# Side chains at the interface of a minibinder and a death-on-curing protein

The target is a putative death-on-curing protein from Bacillales, possibly a single domain of it.

Target sequence: MVYYLTAEEIIFLHYTIMEMYDDAEQAGIKFPDKFAWMLERPKTKLFGEEQFPSIIEKACCYYHSIATGHIFHNGNKRTALAVFVTFLDLNGYELTMTNKEAEDFTVYLAEDAKFRGNDCIQHLVRELKDYIRPIQKQKE

Starting binder: MDDDDFVIIFKLTDGGVIIVEIPSDDEELREKIIDAFKEVGQKNGKNDGKVSKNGNYFYVELDIQEFIRLLVRLFIRRR

In silico complex, binder last:
Amino acid sequence: MVYYLTAEEIIFLHYTIMEMYDDAEQAGIKFPDKFAWMLERPKTKLFGEEQFPSIIEKACCYYHSIATGHIFHNGNKRTALAVFVTFLDLNGYELTMTNKEAEDFTVYLAEDAKFRGNDCIQHLVRELKDYIRPIQKQKE
Amino acid sequence: MDDDDFVIIFKLTDGGVIIVEIPSDDEELREKIIDAFKEVGQKNGKNDGKVSKNGNYFYVELDIQEFIRLLVRLFIRRR
Repeated sequence: MVYYLTAEEIIFLHYTIMEMYDDAEQAGIKFPDKFAWMLERPKTKLFGEEQFPSIIEKACCYYHSIATGHIFHNGNKRTALAVFVTFLDLNGYELTMTNKEAEDFTVYLAEDAKFRGNDCIQHLVRELKDYIRPIQKQKE
Repeated sequence: MDDDDFVIIFKLTDGGVIIVEIPSDDEELREKIIDAFKEVGQKNGKNDGKVSKNGNYFYVELDIQEFIRLLVRLFIRRR
């Protein structure tokens, strides 16, 4: 079963990140329609078939939408990385990049033209898959 | 700030800071935070200088991914 993030959870992450870097006055959703689409994108079905069936593909949907979509007034890159890492963790995966590598990759995702085309999620998955692995120990 | 309140200072390695004040009577939140500190100490490598205590003040230094895992445990999902 996939744990999808709720609007409330993503907003919580966004405001926490913004407050942490003393940017709370610039927080908030800038484009509500893009925010709503970001929530639904990982669940996309065409002709009854999931377009993003794997956890990694779904995580990349959140990451891409937030990093490139200008959804928030500010903090889109930091929020995108936070949401990406959160979704992976909730679904039993971890990102193996260092924080510096992840921050640099987020800038690259937001700026590089290859992530603006029809196959953007495919490109993103291809570059990230070797840095995403199952969490080795779960204690519950 | 009351003498009995806990103050937790989370400092990220890239300079982000958040301060959380825990009322003295919120035992459930205290227990969650204490348990989470144990987990951060374990996952922050074996050289644990990232969590320290001075009176009612807790100082926690972690990176953004460690902080996100903490938030998930405390505020988003339970295990």

All structures here are modelled, so every effect on binding is a prediction rather than a measurement.

## 1. Positions 67 and 76

Consider phenylalanine 67 to glutamine with isoleucine 76 to leucine, both in the binder's second helix. Predicted affinity falls relative to the starting design. Neither binder adopts a reliable pose, so contacts cannot explain the difference. The start remains the incumbent, the best design so far.

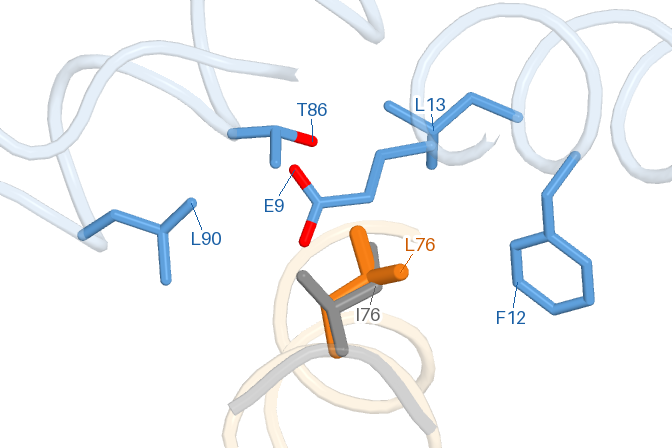
Isoleucine 76 to leucine near target Glu9, Phe12 and Leu13, with the old side chain gray, the new orange and target residues blue. Here and below, any dashes link polar atoms that lie close in one sampled model; a bond that most other predictions lack is treated as absent in the text.

## 2. Positions 12 and 18

Carrying leucine 12 to glycine in its first strand and isoleucine 18 to tyrosine in its second, the binder forms a weaker predicted interaction than the incumbent. Its placement is still too uncertain to suggest why. Both mutations are dropped.

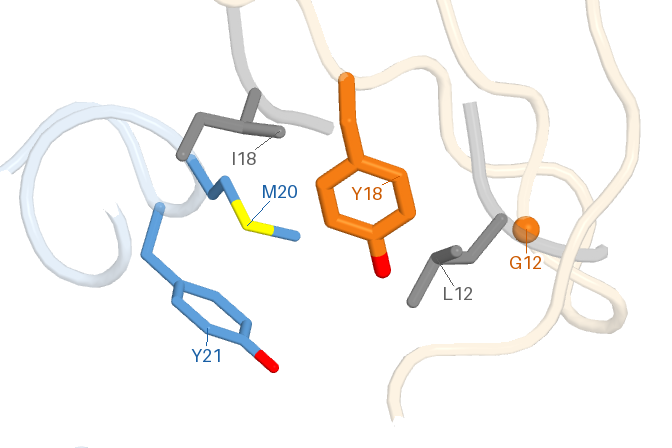
Leucine 12 to glycine and isoleucine 18 to tyrosine by target Met20 and Tyr21, with the old binder laid onto the new pose.

## 3. Positions 64 and 76

Introduce isoleucine 64 to phenylalanine with isoleucine 76 to leucine, and predicted binding improves greatly. A credible pose emerges: Phe64, early in the second helix, rests against target Ile17, Leu81 and Ala82, while Leu76, at the far end, meets target Glu9. An aromatic ring plausibly suits that nonpolar cluster, though neither mutation is isolated. This variant becomes the incumbent.

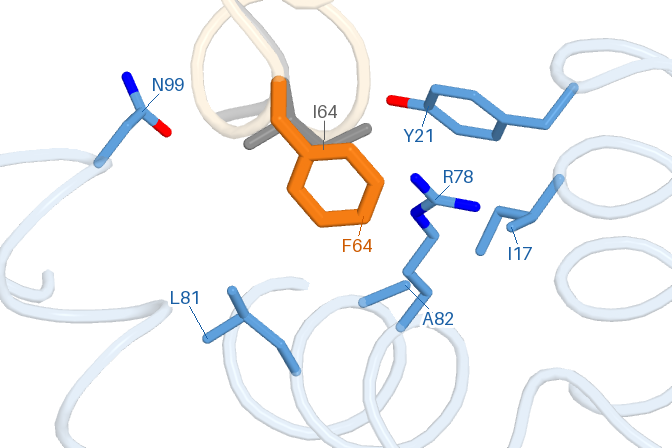
Isoleucine 64 to phenylalanine among target Ile17, Tyr21, Leu81 and Ala82.

## 4. Positions 14 and 16

Consider aspartate 14 to tryptophan, in a loop, with glycine 16 to methionine, in the second strand. Predicted affinity is lowered.

Asp14 hydrogen-bonds to target Tyr21 but sits near the like charge of target Glu103. Trp14 instead hydrogen-bonds to Glu103 and lies against Tyr21 and Arg78. Met16 leans on target Met20 and Tyr21, which Gly16 only grazes. However, binder Val17 loses its backbone hydrogen bond to Met20, and binder Ile18 leaves target Glu19. The added bulk may displace the strand. The incumbent stays.

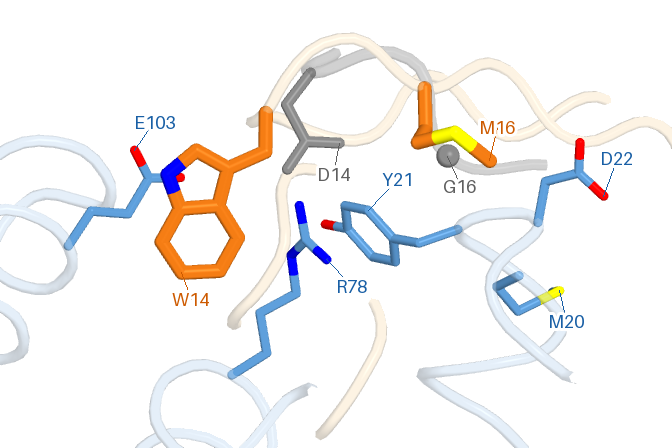
Aspartate 14 to tryptophan and glycine 16 to methionine near target Met20, Tyr21, Arg78 and Glu103.

## 5. Positions 16 and 68

Carrying glycine 16 to serine and isoleucine 68 to valine, the binder is predicted to interact far more weakly, and its pose becomes unreliable. In the incumbent, Ile68 on the second helix touches target Ala82 and Val85. Shortening it could loosen that fit, but the serine may equally be responsible. Neither is kept.

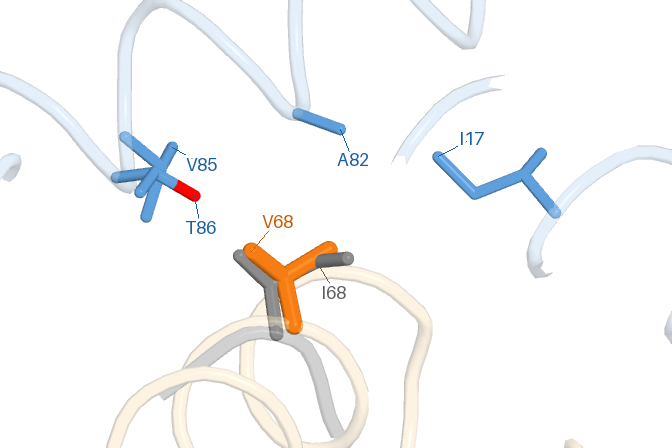
Isoleucine 68 to valine beside target Ile17, Ala82 and Val85.

## 6. Positions 64 and 77

Introduce phenylalanine 64 to alanine with arginine 77 to proline, and predicted binding declines steeply, leaving no dependable pose. Alanine lacks the ring that reaches target Ile17, Leu81 and Ala82. Proline, just past the second helix, cannot make Arg77's salt bridge to target Asp89. Either loss could matter, and both mutations are discarded.

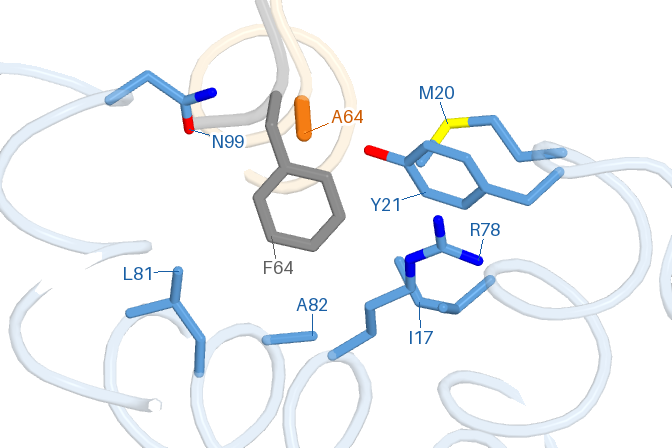
Phenylalanine 64 to alanine among target Ile17, Leu81 and Ala82.

## 7. Positions 67 and 71

Consider phenylalanine 67 to leucine with leucine 71 to asparagine. Predicted affinity drops sharply, and the model no longer places the binder with confidence. In the incumbent, Phe67 covers target Thr16 and Met20, while Leu71, one helical turn along, brushes target Leu13 and Thr16. A smaller side chain and a polar one probably make a poorer partner for this largely nonpolar surface. The incumbent stands.

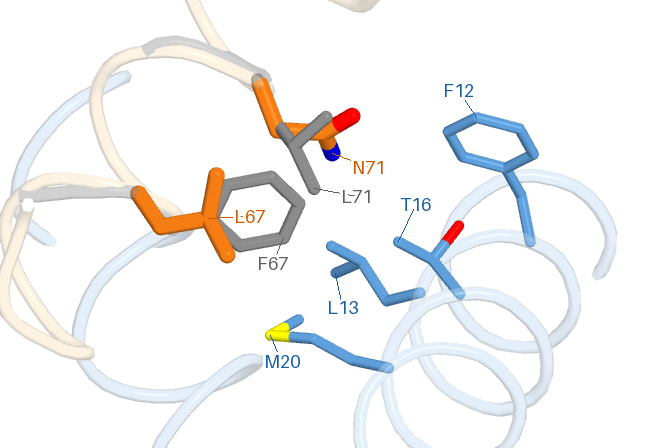
Phenylalanine 67 to leucine and leucine 71 to asparagine facing target Leu13, Thr16 and Met20.

## 8. Positions 16 and 75

Carrying glycine 16 to lysine and phenylalanine 75 to tyrosine, the binder has a weaker modelled interaction than the incumbent.

Unlike glycine, Lys16 forms a salt bridge with target Asp22 and a hydrogen bond to the target's Met20 backbone. Tyr75, late in the second helix, retains the contact with target Phe12. Yet binder Asp14 pulls away from target Tyr21, and binder Val17 loses its backbone bond to Met20. The new polar contacts may not repay this rearrangement. The variant is set aside.

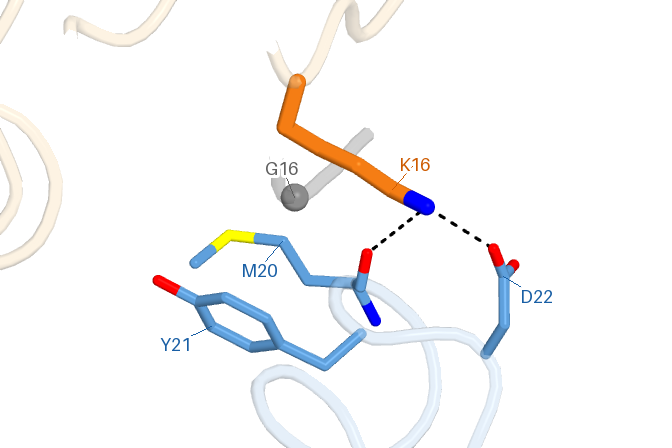
Glycine 16 to lysine beside target Met20, Tyr21 and Asp22.

## 9. Positions 18 and 76

Introduce isoleucine 18 to phenylalanine with leucine 76 to tyrosine, and predicted binding hardly shifts. Position 18 keeps target Met20 and trades Glu19 for Thr16. Where Leu76 meets only target Glu9, Tyr76 also hydrogen-bonds to its backbone and reaches Phe12, Thr86 and Leu90. Binder Arg77 loses its salt bridge to target Asp89, perhaps offsetting those gains. The incumbent is unchanged.

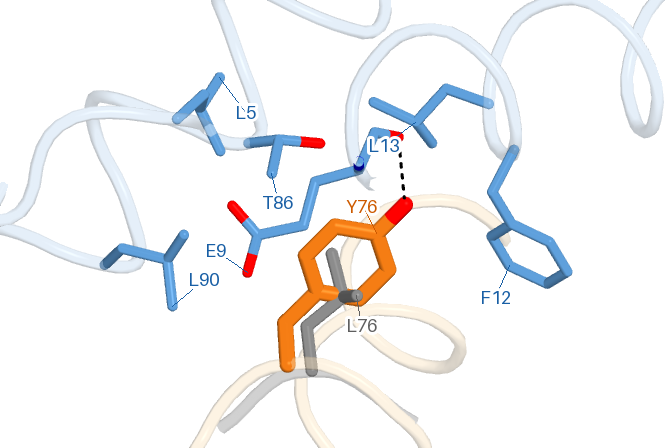
Leucine 76 to tyrosine among target Glu9, Phe12, Thr86 and Leu90.

## 10. Positions 40 and 65

Consider valine 40 to methionine, in the first helix, with glutamine 65 to leucine, in the second. Predicted affinity is raised.

Neither residue at 40 touches the target consistently. Leu65 gives up glutamine's hydrogen bond to the target's Met97 backbone and gains nonpolar contact with Leu81, while its own backbone still bonds to target Asn99. Binder Asp63 loses a hydrogen bond to Asn99, but Phe64 gains one through its backbone and now reaches target Tyr21 and Arg78. Closer hydrophobic packing is a plausible explanation. Both mutations enter the incumbent.

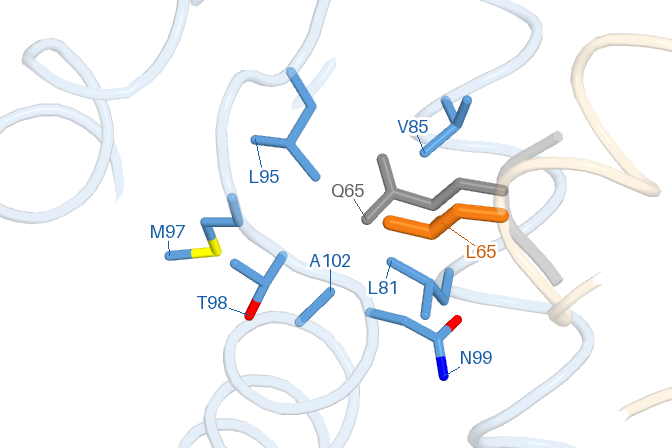
Glutamine 65 to leucine near target Leu81, Met97 and Asn99.

## 11. Positions 24 and 72

Carrying serine 24 to histidine and valine 72 to threonine, the binder roughly matches the incumbent in predicted binding. Loop position 24 has no lasting target contact either way. In the second helix, Thr72 preserves valine's contacts with target Thr86, Asp89 and Leu90 and adds a hydrogen bond to Thr86. That bond may merely repay the cost of taking a hydroxyl out of water. Neither mutation is retained.

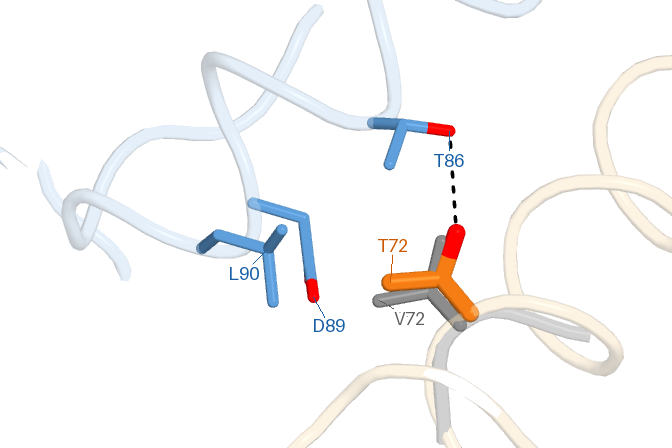
Valine 72 to threonine against target Thr86, Asp89 and Leu90.

## 12. Positions 64 and 77

Introduce phenylalanine 64 to tryptophan with arginine 77 to asparagine, and the prediction is a large decline in binding. Trp64 keeps phenylalanine's nonpolar contacts and hydrogen-bonds to target Glu103, but the backbone bond to target Asn99 disappears. Neutral Asn77 loses the salt bridge to target Asp89. An oversized ring, the missing charge or both could be responsible. The incumbent holds.

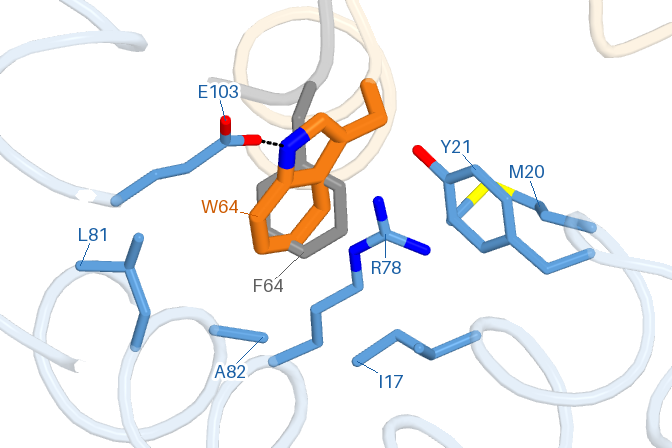
Phenylalanine 64 to tryptophan among target Ile17, Tyr21, Leu81 and Glu103.

## 13. Positions 18 and 22

Consider isoleucine 18 to leucine with isoleucine 22 to valine, both in the second strand. Predicted affinity rises. Leu18 touches the same target residues as before, Glu19 and Met20, and position 22 still makes no sustained contact. The gains lie elsewhere: binder Leu12, Ile68 and Leu76 reach target Tyr21, Ile17 and Leu13, respectively. This suggests a subtle reseating of the binder. Both mutations carry forward.

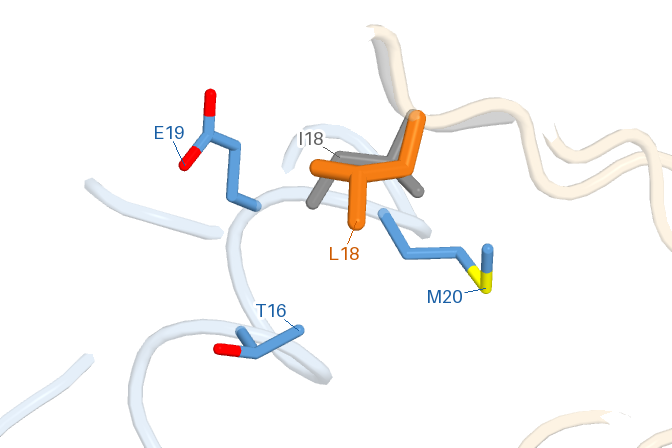
Isoleucine 18 to leucine beside target Thr16, Glu19 and Met20.

## 14. Positions 17 and 68

Carrying valine 17 to serine and isoleucine 68 to valine, the binder is expected to bind about as well as the incumbent. Ser17 keeps the bond to target Met20, which uses only backbone atoms. Val68 loses target Ile17 but retains Ala82 and Val85. Valine is thus tolerated here, although variant 5, with a different background and accompanying mutation, fared much worse. The incumbent remains.

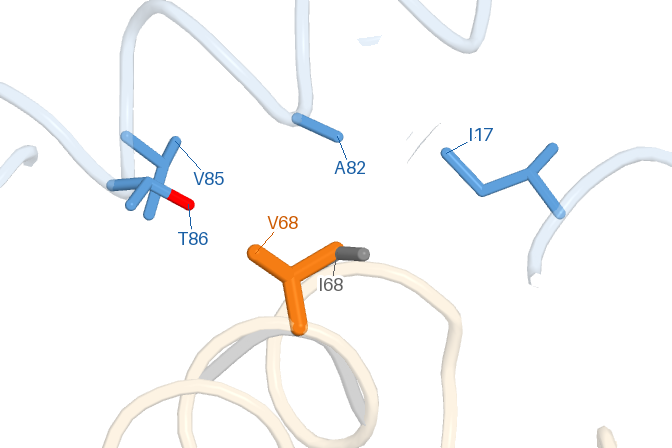
Isoleucine 68 to valine near target Ile17, Ala82 and Val85.

## 15. Positions 16 and 17

Introduce glycine 16 to histidine with valine 17 to threonine, and predicted binding improves. His16 lies against target Met20 and Tyr21, which glycine scarcely reaches, and binder Leu76 regains target Glu9. Binder Asp14 leaves target Tyr21 but also escapes the repulsion of Glu103.

Thr17 lacks the backbone bond to Met20, so losing that bond cannot alone explain variants 4 and 8. A compact ring may suit this spot better than a flexible chain, though histidine is never tested alone. This variant becomes the incumbent.

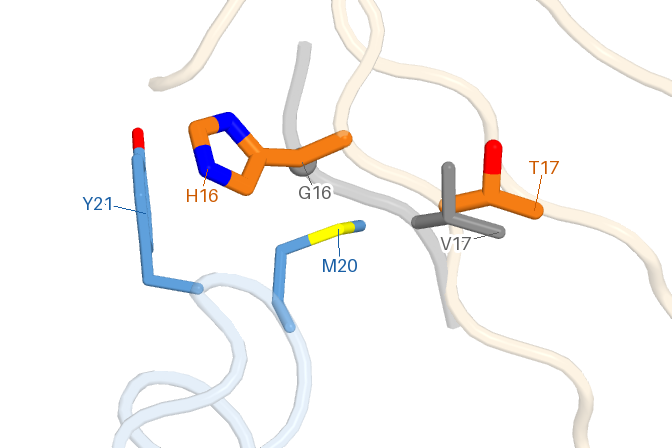
Glycine 16 to histidine and valine 17 to threonine beside target Met20 and Tyr21.

## 16. Positions 32 and 63

Consider lysine 32 to arginine with aspartate 63 to proline. Predicted affinity is essentially unchanged. Position 32, in the first helix, forms no regular target contact. Just before the second helix, Pro63 touches target Asn99 more lightly than aspartate does. Binder Glu66 gains a hydrogen bond to Asn99 while Val72 loses target Asp89, changes that may cancel. Neither mutation is adopted.

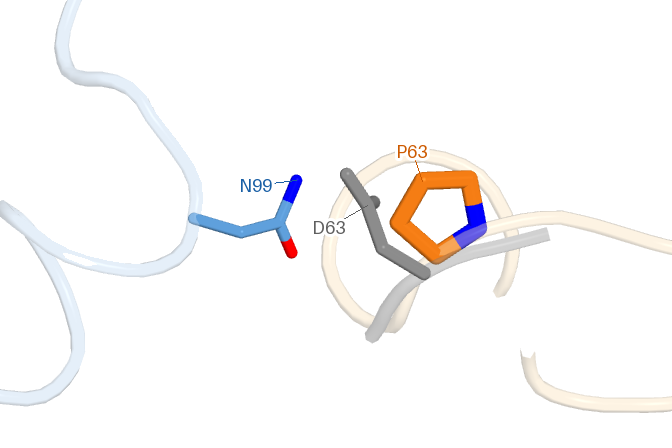
Aspartate 63 to proline next to target Asn99.

## What the target wants from a binder

The best design is variant 15, with a confidently modelled interface and far better predicted binding than the start. It carries His16, Thr17, Leu18, Val22, Met40, Phe64, Leu65 and Leu76.

Final binder: MDDDDFVIIFKLTDGHTLIVEVPSDDEELREKIIDAFKEMGQKNGKNDGKVSKNGNYFYVELDFLEFIRLLVRLFLRRR

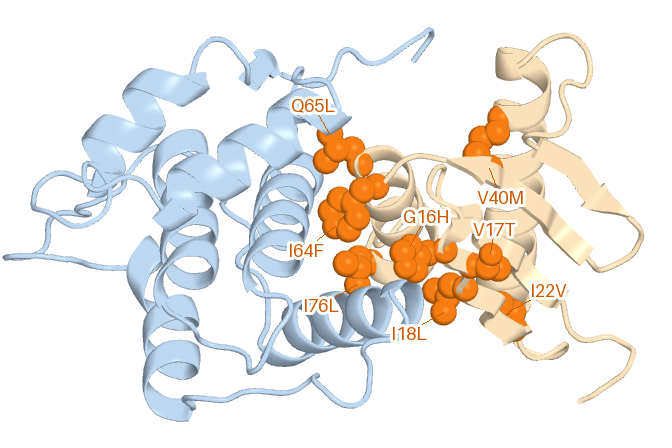
The final complex, with the target pale blue, the binder pale orange and side chains that differ from the start as orange spheres.

The predictions favor a hydrophobic face along the binder's second helix. Phenylalanine at 64 meets target Ile17, Tyr21, Arg78 and Leu81, leucine at 65 meets Leu81 and Ala102, and both bond to Asn99 through their backbones. Binder Phe67, Ile68 and Leu71 cover target Met20, Ala82 and Thr16, Val72 meets Thr86 and Leu90, and Phe75 and Leu76 share Phe12.

At the margins, the models favor binder Arg77 paired with target Asp89, Arg69 bonded to the target's Leu95 backbone, and Leu12, His16 and Leu18 gathered around target Glu19, Met20 and Tyr21.

Because mutations come in pairs, the cautions are tentative. The predictions argue against alanine or tryptophan at binder position 64 together with loss of Arg77, against smaller or polar residues at 67 and 71, and against methionine, serine or lysine at 16. An extra hydrogen bond or salt bridge does not by itself ensure better predicted binding.